# Fitting a minibinder to a Pseudomonas pilotin

A tryptophan sits on a strand of the type 3 secretion system pilotin from Pseudomonas aeruginosa, sharing a patch of surface with tyrosines, a methionine and several arginines. This patch is the target of an 87-residue helical minibinder. None of these binders was made or tested; their structures and binding effects are all predicted.

Target sequence: QPAPMSPKVTVGGSVGGVSLQARQAQLRLRLYAVVQGRMQTIAERRYRVSGLPLRYAFDLEVDRLEGEALYLRTELSWVGVAAVQASAWQQVAAGVDERVRLVRRDCFPNCTAARPEERSGND

Starting binder: QPLSELTDEEVEVFILFLFSILIQRVKDPKLKREMERMVRTQDLDNYAAFIRILEEGASYLTDPKIKKNHQALIKLLKRKDREKRAQ

Backbone model:
């Protein structure tokens, strides 16, 4: 008889907290475990969206978790623009519907990878 | 993997993790509110402020592995801060 597969658990929920105004965006979600006092990336998901809330899920083998605390980093950026516009950081648990509420950066919605030179009246 | 090899994203996440731990343990209400604000706003480009807050919170850490990595992060941030100012 083959051995049963390792059990799986889900870390998942919803992402919201900002309006996209039908603009195309990417959500990047990275799941971390604390291993020996350090953060280790254990999973990543990317979603292309034009509206929120978004339902997300990570399906993980229980052996991978080993009872360590889990943390979720969520970043929103516009399609074609690398700079993060809004983000969140929170502790999460498997089997819990984890609601992510994005916090806008002060430069939202116009964050850039480099500081643009402001245009003023021309001479 | 040594802390000196971390990307800026990985350093950011480690700072956020340490602040999340410290917020639960710090008794000074001014320091706690400052940490909470920095985690909420995620304005993570001020290395001098991070260094000061991490040093002020150091005595609240008890796990030896976390303490070791916290000290290493402070050294890394001090180096990054010096390199930034030298440019």
């Amino acid at each position: 008889q083959p051995a049963p597969m390792s059990p799986k658990v889900t870390v998942g929920g919803s992402v919201g907290g900002v309006s996209l105004q039908a603009r195309q965006a990417q959500l990047r979600l990275r799941l971390y475990a604390v291993v020996q006092g350090r953060m280790q990336t254990i999973a990543e998901r990317r979603y292309r969206v034009s509206g929120l809330p978004l339902r997300y899920a990570f399906d993980l083998e229980v052996d991978r978790l080993e009872g360590e605390a889990l943390y979720l980093r969520t970043e929103l950026s516009w399609v074609g623009v690398a700079a993060v516009q809004a983000s969140a950081w929170q502790q999460v648990a498997a089997g819990v519907d984890e609601r992510v509420r994005l916090v806008r950066r002060d430069c939202f919605p116009n964050c850039t990878a480099a500081r643009p030179e402001e245009r003023s009246g021309n001479d | 993997q040594p802390l000196s090899e971390l990307t800026d994203e990985e350093v950011e996440v480690f700072i956020l993790f340490l602040f999340s731990i410290l917020i639960q343990r710090v008794k000074d209400p001014k320091l706690k509110r400052e940490m909470e604000r920095m985690v909420r706003t995620q304005d993570l480009d001020n290395y001098a402020a991070f260094i000061r807050i991490l040093e002020e919170g150091a005595s609240y850490l008890t796990d030896p592995k976390i303490k070791k990595n916290h000290q290493a992060l402070i050294k890394l941030l001090k180096r990054k801060d010096r390199e930034k100012r030298a440019q």

That tryptophan is the target's W89, and the binder's first helix meets it with V13, L16 and S20. Along the same helix, F17 rests on target V34, M39 and Y71, while E9 pairs with target R28 and R30. Each variant is built on the best design so far, the incumbent.

## 1. V13D/S20T

The binder carrying V13D/S20T is predicted to bind far less well than the starting design. V13 had nestled against target Y32, M39 and W89, and S20 had hydrogen-bonded to that tryptophan. The variant has no reliably modelled position on the target. Burying a charged aspartate among greasy side chains is the likelier problem, though this pair cannot separate the substitutions.

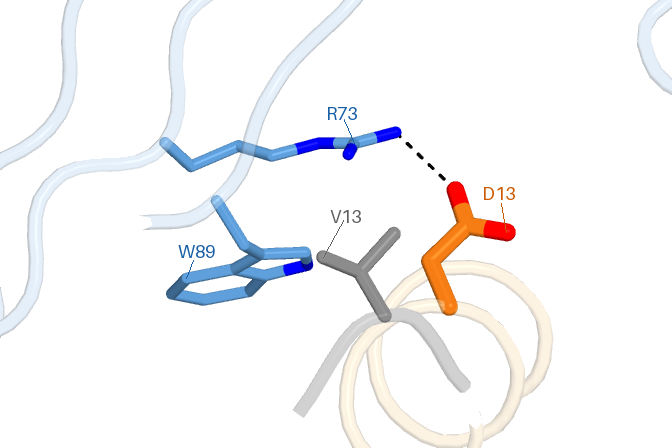
V13D near target R73 and W89, with the old binder laid onto the new pose; the old side chain is gray, the new one orange and target residues blue. Only one of the repeated predictions is pictured each time, with dashes for its possible hydrogen bonds; a bond that most other predictions lack is treated as absent in the text.

## 2. I66Q/N69Q

Introduced into the incumbent, I66Q/N69Q produces a predicted loss in binding. In the fourth helix, I66 had grazed target G37, while N69 had hydrogen-bonded to that glycine's backbone and to target R38. Neither glutamine holds a lasting contact, and the binder shifts. Glutamine keeps asparagine's amide, but its extra carbon may put that group out of register.

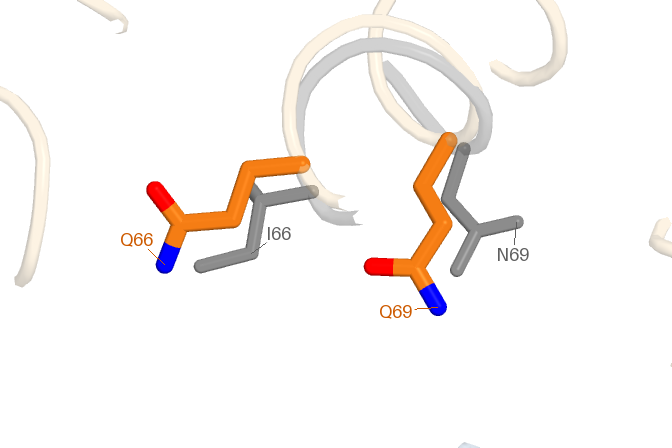
N69Q and I66Q, with the old binder laid onto the new pose.

## 3. V39T

V39T is worth a look, because it severely impairs modelled binding. The binder's V39, in the second helix, had no persistent target contact, yet with threonine the complex cannot be placed with confidence. Contacts do not explain this. One possibility is that trading a methyl for a hydroxyl disturbs the binder's own packing.

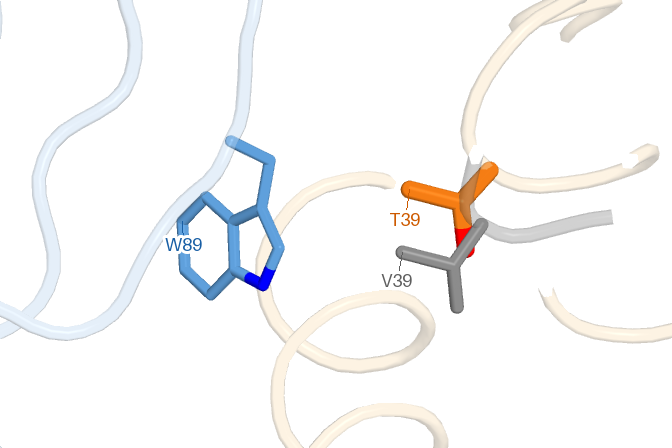
V39T beside target W89.

## 4. V13D/N69L

V13D/N69L is expected to destabilize the complex greatly. Again, no dependable binding arrangement emerges. Aspartate puts a charge where valine met the target's hydrophobic patch, and leucine cannot reproduce asparagine's hydrogen bonds to target G37 and R38. Either could contribute, and the starting design remains the incumbent.

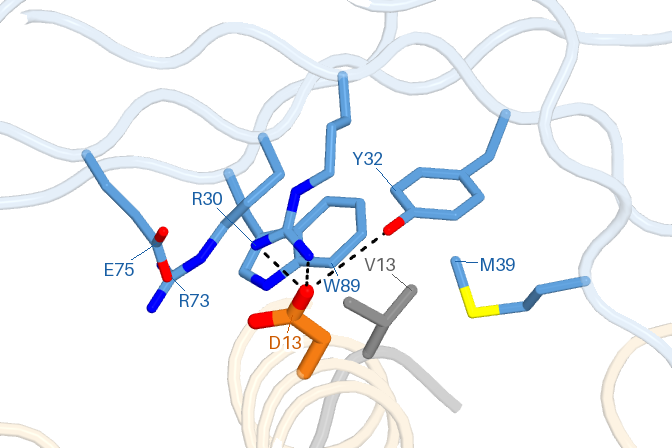
V13D among target R30, Y32, M39, R73, E75 and W89.

## 5. E55R/H70M

With E55R/H70M, the binder outperforms the incumbent in predicted binding, and both substitutions are carried forward. Positions 55 and 70 lie in the third and fourth helices, and neither engages the target consistently before or after. The benefit might arise within the binder's fold, but the interface offers no explanation.

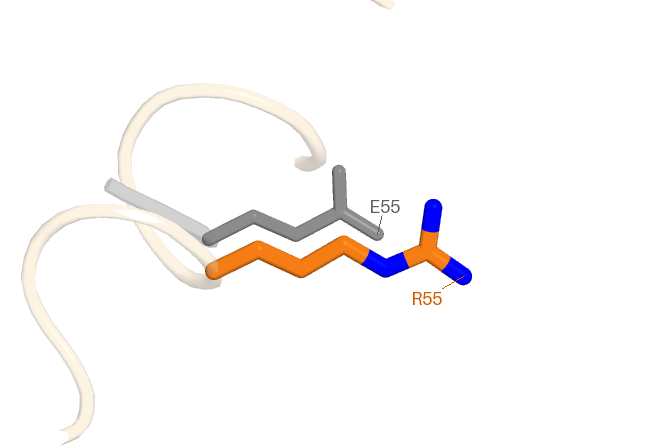
E55R, with no target residue close enough to draw.

## 6. D8E/K65Y

Added to the new incumbent, D8E/K65Y produces no net change in computed binding and is not kept. D8, in the first helix, had formed a salt bridge with target R115. The longer glutamate instead lies against target P116, near the like charge of target E117. Tyrosine at 65 leans on target Q36 as lysine did. A new salt bridge from binder R40 to target D106 may offset the lost one.

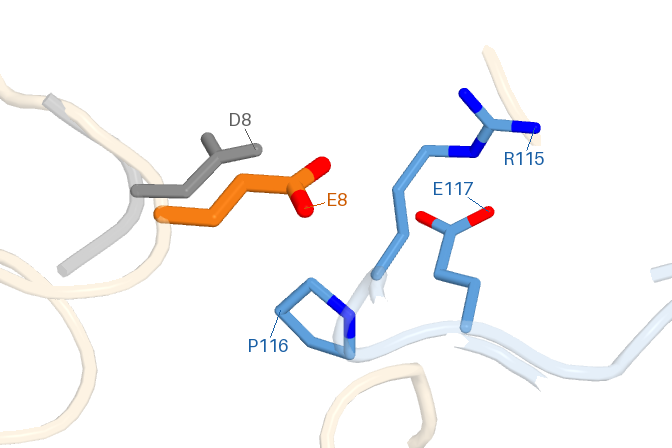
D8E with target R115, P116 and E117.

## 7. K65L/N69L

K65L/N69L deserves attention because it sharply weakens predicted binding. K65 had rested on target Q36, and N69 had bonded to the target's G37 backbone while lying against R38. The leucines only skim this loop. Its exposed backbone probably suits a polar partner, although the loss cannot be assigned to one position.

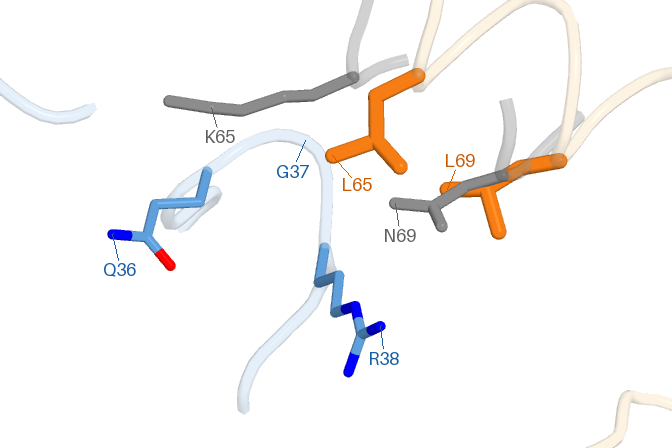
N69L and K65L opposite target Q36, G37 and R38.

## 8. R40A/L54F

The computed outcome of R40A/L54F is a slightly more stable complex, and this variant becomes the incumbent. Position 40, in the second helix, just brushes target V103 as either arginine or alanine, and position 54, in the third, makes no steady contact. Elsewhere, binder E12 gains a salt bridge to target R115, so the small benefit may be indirect.

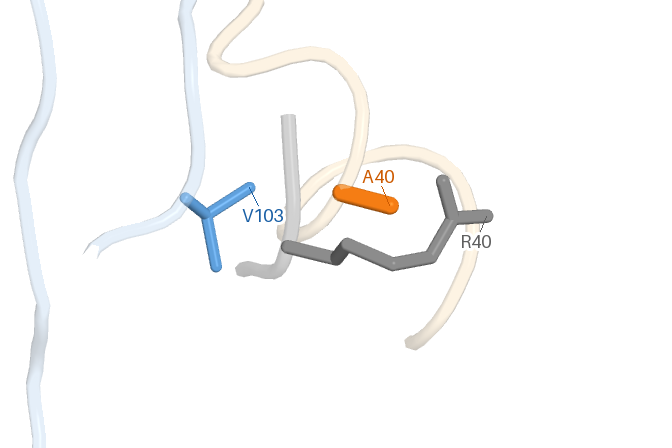
R40A next to target V103.

## 9. L16W/I66Y

The binder carrying L16W/I66Y falls far short of the incumbent in predicted binding. L16 had fitted against target R73 and W89, with a backbone hydrogen bond to the latter. Tryptophan retains only the packing against W89, while tyrosine at 66 still touches target G37. The larger rings may be too bulky for the helices to seat as before.

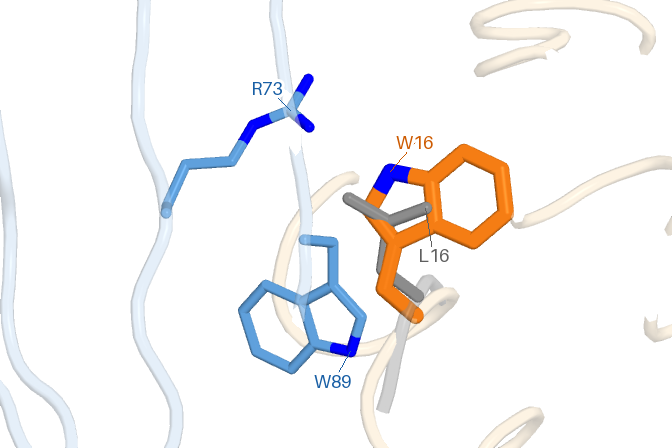
L16W with target R73 and W89.

## 10. F14N

Introduced alone, F14N produces a predicted gain in binding and is carried forward. The phenylalanine, in the first helix, had made only glancing contact with target G37 and M39. Asparagine settles against that methionine and hydrogen-bonds to its backbone. A small amide that finds a backbone partner appears to be worth more here than a large, loosely engaged ring.

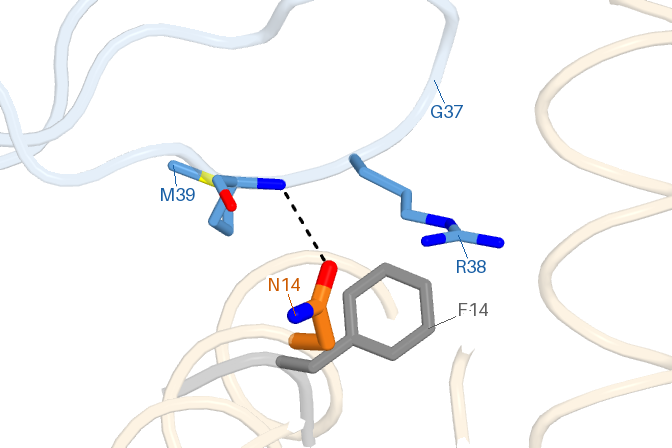
F14N alongside target G37, R38 and M39.

## 11. E9T

E9T is instructive because it impairs modelled binding. Glutamate had formed salt bridges with target R28 and R30. Threonine instead hydrogen-bonds to target R115 and E117. These new bonds apparently do not make up for removing a negative charge from beside the strand arginines, and E9 stays.

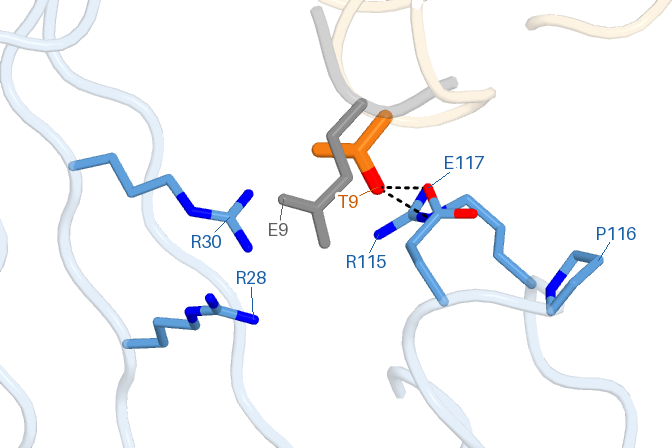
E9T with target R28, R30, R115, P116 and E117.

## 12. G57S/N69L

G57S/N69L is predicted to destabilize the complex. Position 57, in the third helix, has no regular target contact with either side chain. Leucine at 69 still lies against target R38 but loses asparagine's hydrogen bonds to the backbone of target Q36 and G37. That is a plausible cause, though serine could also affect the binder's fold.

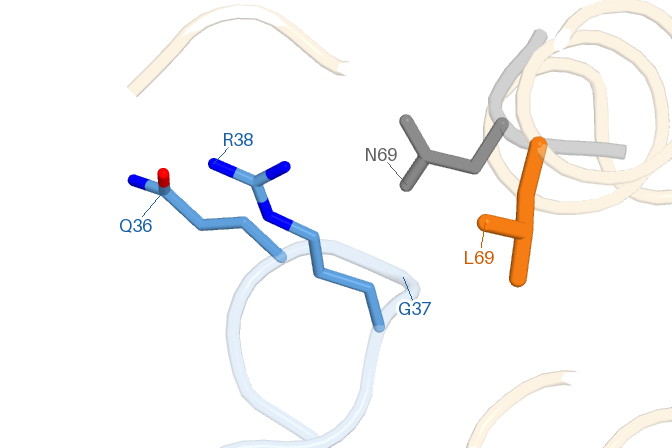
N69L facing target Q36, G37 and R38.

## 13. Q42D/L44I

With Q42D/L44I, the binder roughly matches the incumbent in computed binding, and the pair is not adopted. In a binder loop, Q42 had hydrogen-bonded to target R73 and the backbone of target A88. Aspartate makes a salt bridge to that arginine and a hydrogen bond to target S87. Position 44 moves from grazing target R73 to resting on R115. This looks like an even trade.

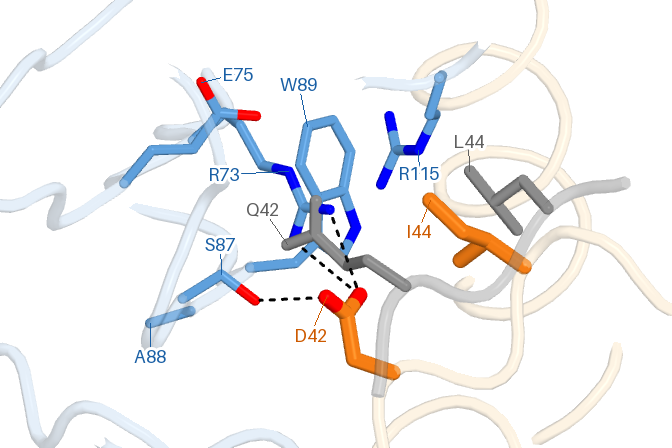
Q42D and L44I among target R73, E75, S87, A88, W89 and R115.

## 14. S20T

Placed in the incumbent, S20T produces no appreciable change in predicted binding, so serine stays. Threonine loses serine's contact with target Y71 but preserves the hydrogen bond to target W89, as their shared hydroxyl would suggest. Although the background has changed, this points to V13D as the damaging substitution in the first variant.

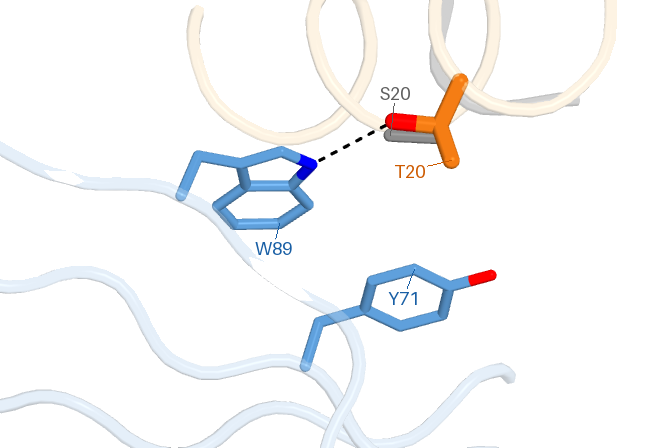
S20T beside target Y71 and W89.

## 15. F17Y/I66Q

F17Y/I66Q merits a look because it reduces expected binding. Tyrosine covers the same target residues as phenylalanine: V34, M39 and Y71. Glutamine at 66 gives up isoleucine's contact with target G37, and binder E9 loses its salt bridge to target R28. The cost could come from those losses, from a hydroxyl in a hydrophobic spot, or from both.

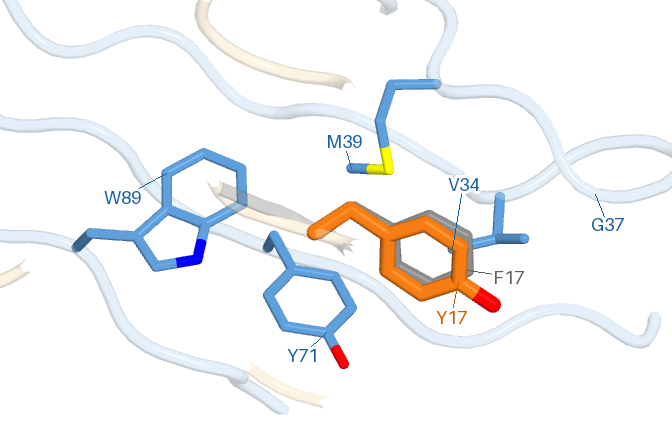
F17Y with target V34, G37, M39, Y71 and W89.

## 16. E9H/Q42S

The modelled outcome of E9H/Q42S is a less stable complex. Histidine hydrogen-bonds to target R30, E75 and E117, but glutamate's salt bridges to target R28 and R30 are gone. Serine at 42 keeps a bond to target R73 and swaps the target's A88 backbone for S87. As with E9T, hydrogen bonds seem a poor replacement for charge pairing, though Q42S may contribute.

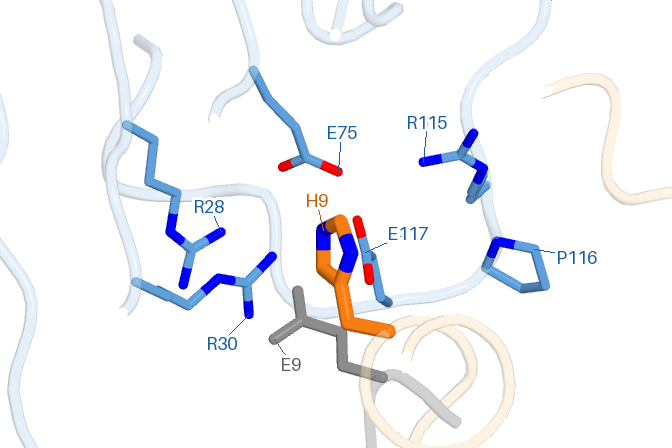
E9H among target R28, R30, E75, R115, P116 and E117.

## 17. K84Q

The binder carrying K84Q is predicted to bind about as well as the incumbent, which it does not replace. Neither lysine nor glutamine holds on to the target from this spot late in the fourth helix. Some contacts rearrange elsewhere, with no evident net effect.

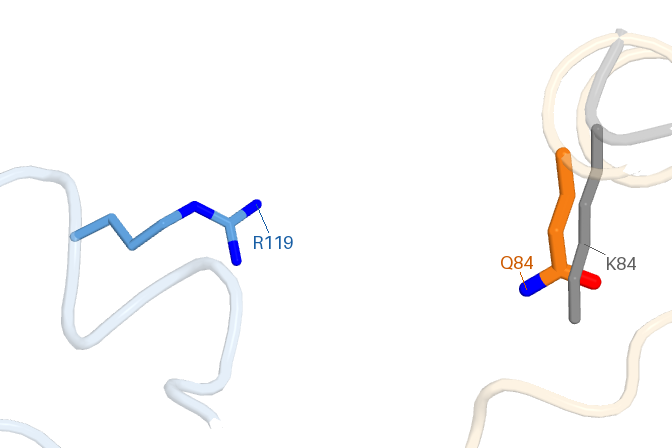
K84Q near target R119.

## What this target wants

The best design overall is variant 10, which carries F14N/R40A/L54F/E55R/H70M and is predicted to bind far better than the starting design.

Final binder: QPLSELTDEEVEVNILFLFSILIQRVKDPKLKREMERMVATQDLDNYAAFIRIFREGASYLTDPKIKKNMQALIKLLKRKDREKRAQ

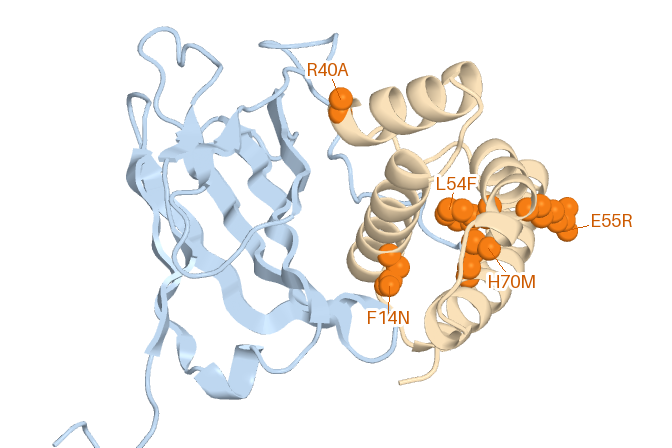
The whole final complex, with the target pale blue, the binder pale orange and side chains that differ from the start as orange spheres.

The predictions favor a first helix that lays V13, L16 and F17 across the target surface formed by Y32, V34, M39, Y71, R73 and W89. They argue most clearly against aspartate at 13. Tryptophan at 16 and tyrosine at 17 also appear in weaker variants, though each came with a change at 66.

Around that hydrophobic center, the models prefer well-placed polar groups on the binder: glutamate at 9 for target R28 and R30, asparagine at 14 for the target's M39 backbone, and serine or threonine at 20 for target W89. Binder position 42 reaches target R73 as glutamine, and aspartate is tolerated alongside L44I.

At the target's loop from Q36 to R38, the predictions favor keeping binder I66 for packing and N69 for backbone hydrogen bonds. Every variant replacing either fares worse, although none changes one alone. Finally, they favor valine over threonine at binder position 39, which touches target W89 in the final design. That result and the predicted gain from E55R/H70M suggest that a residue can matter even when it starts with no steady contact with the target.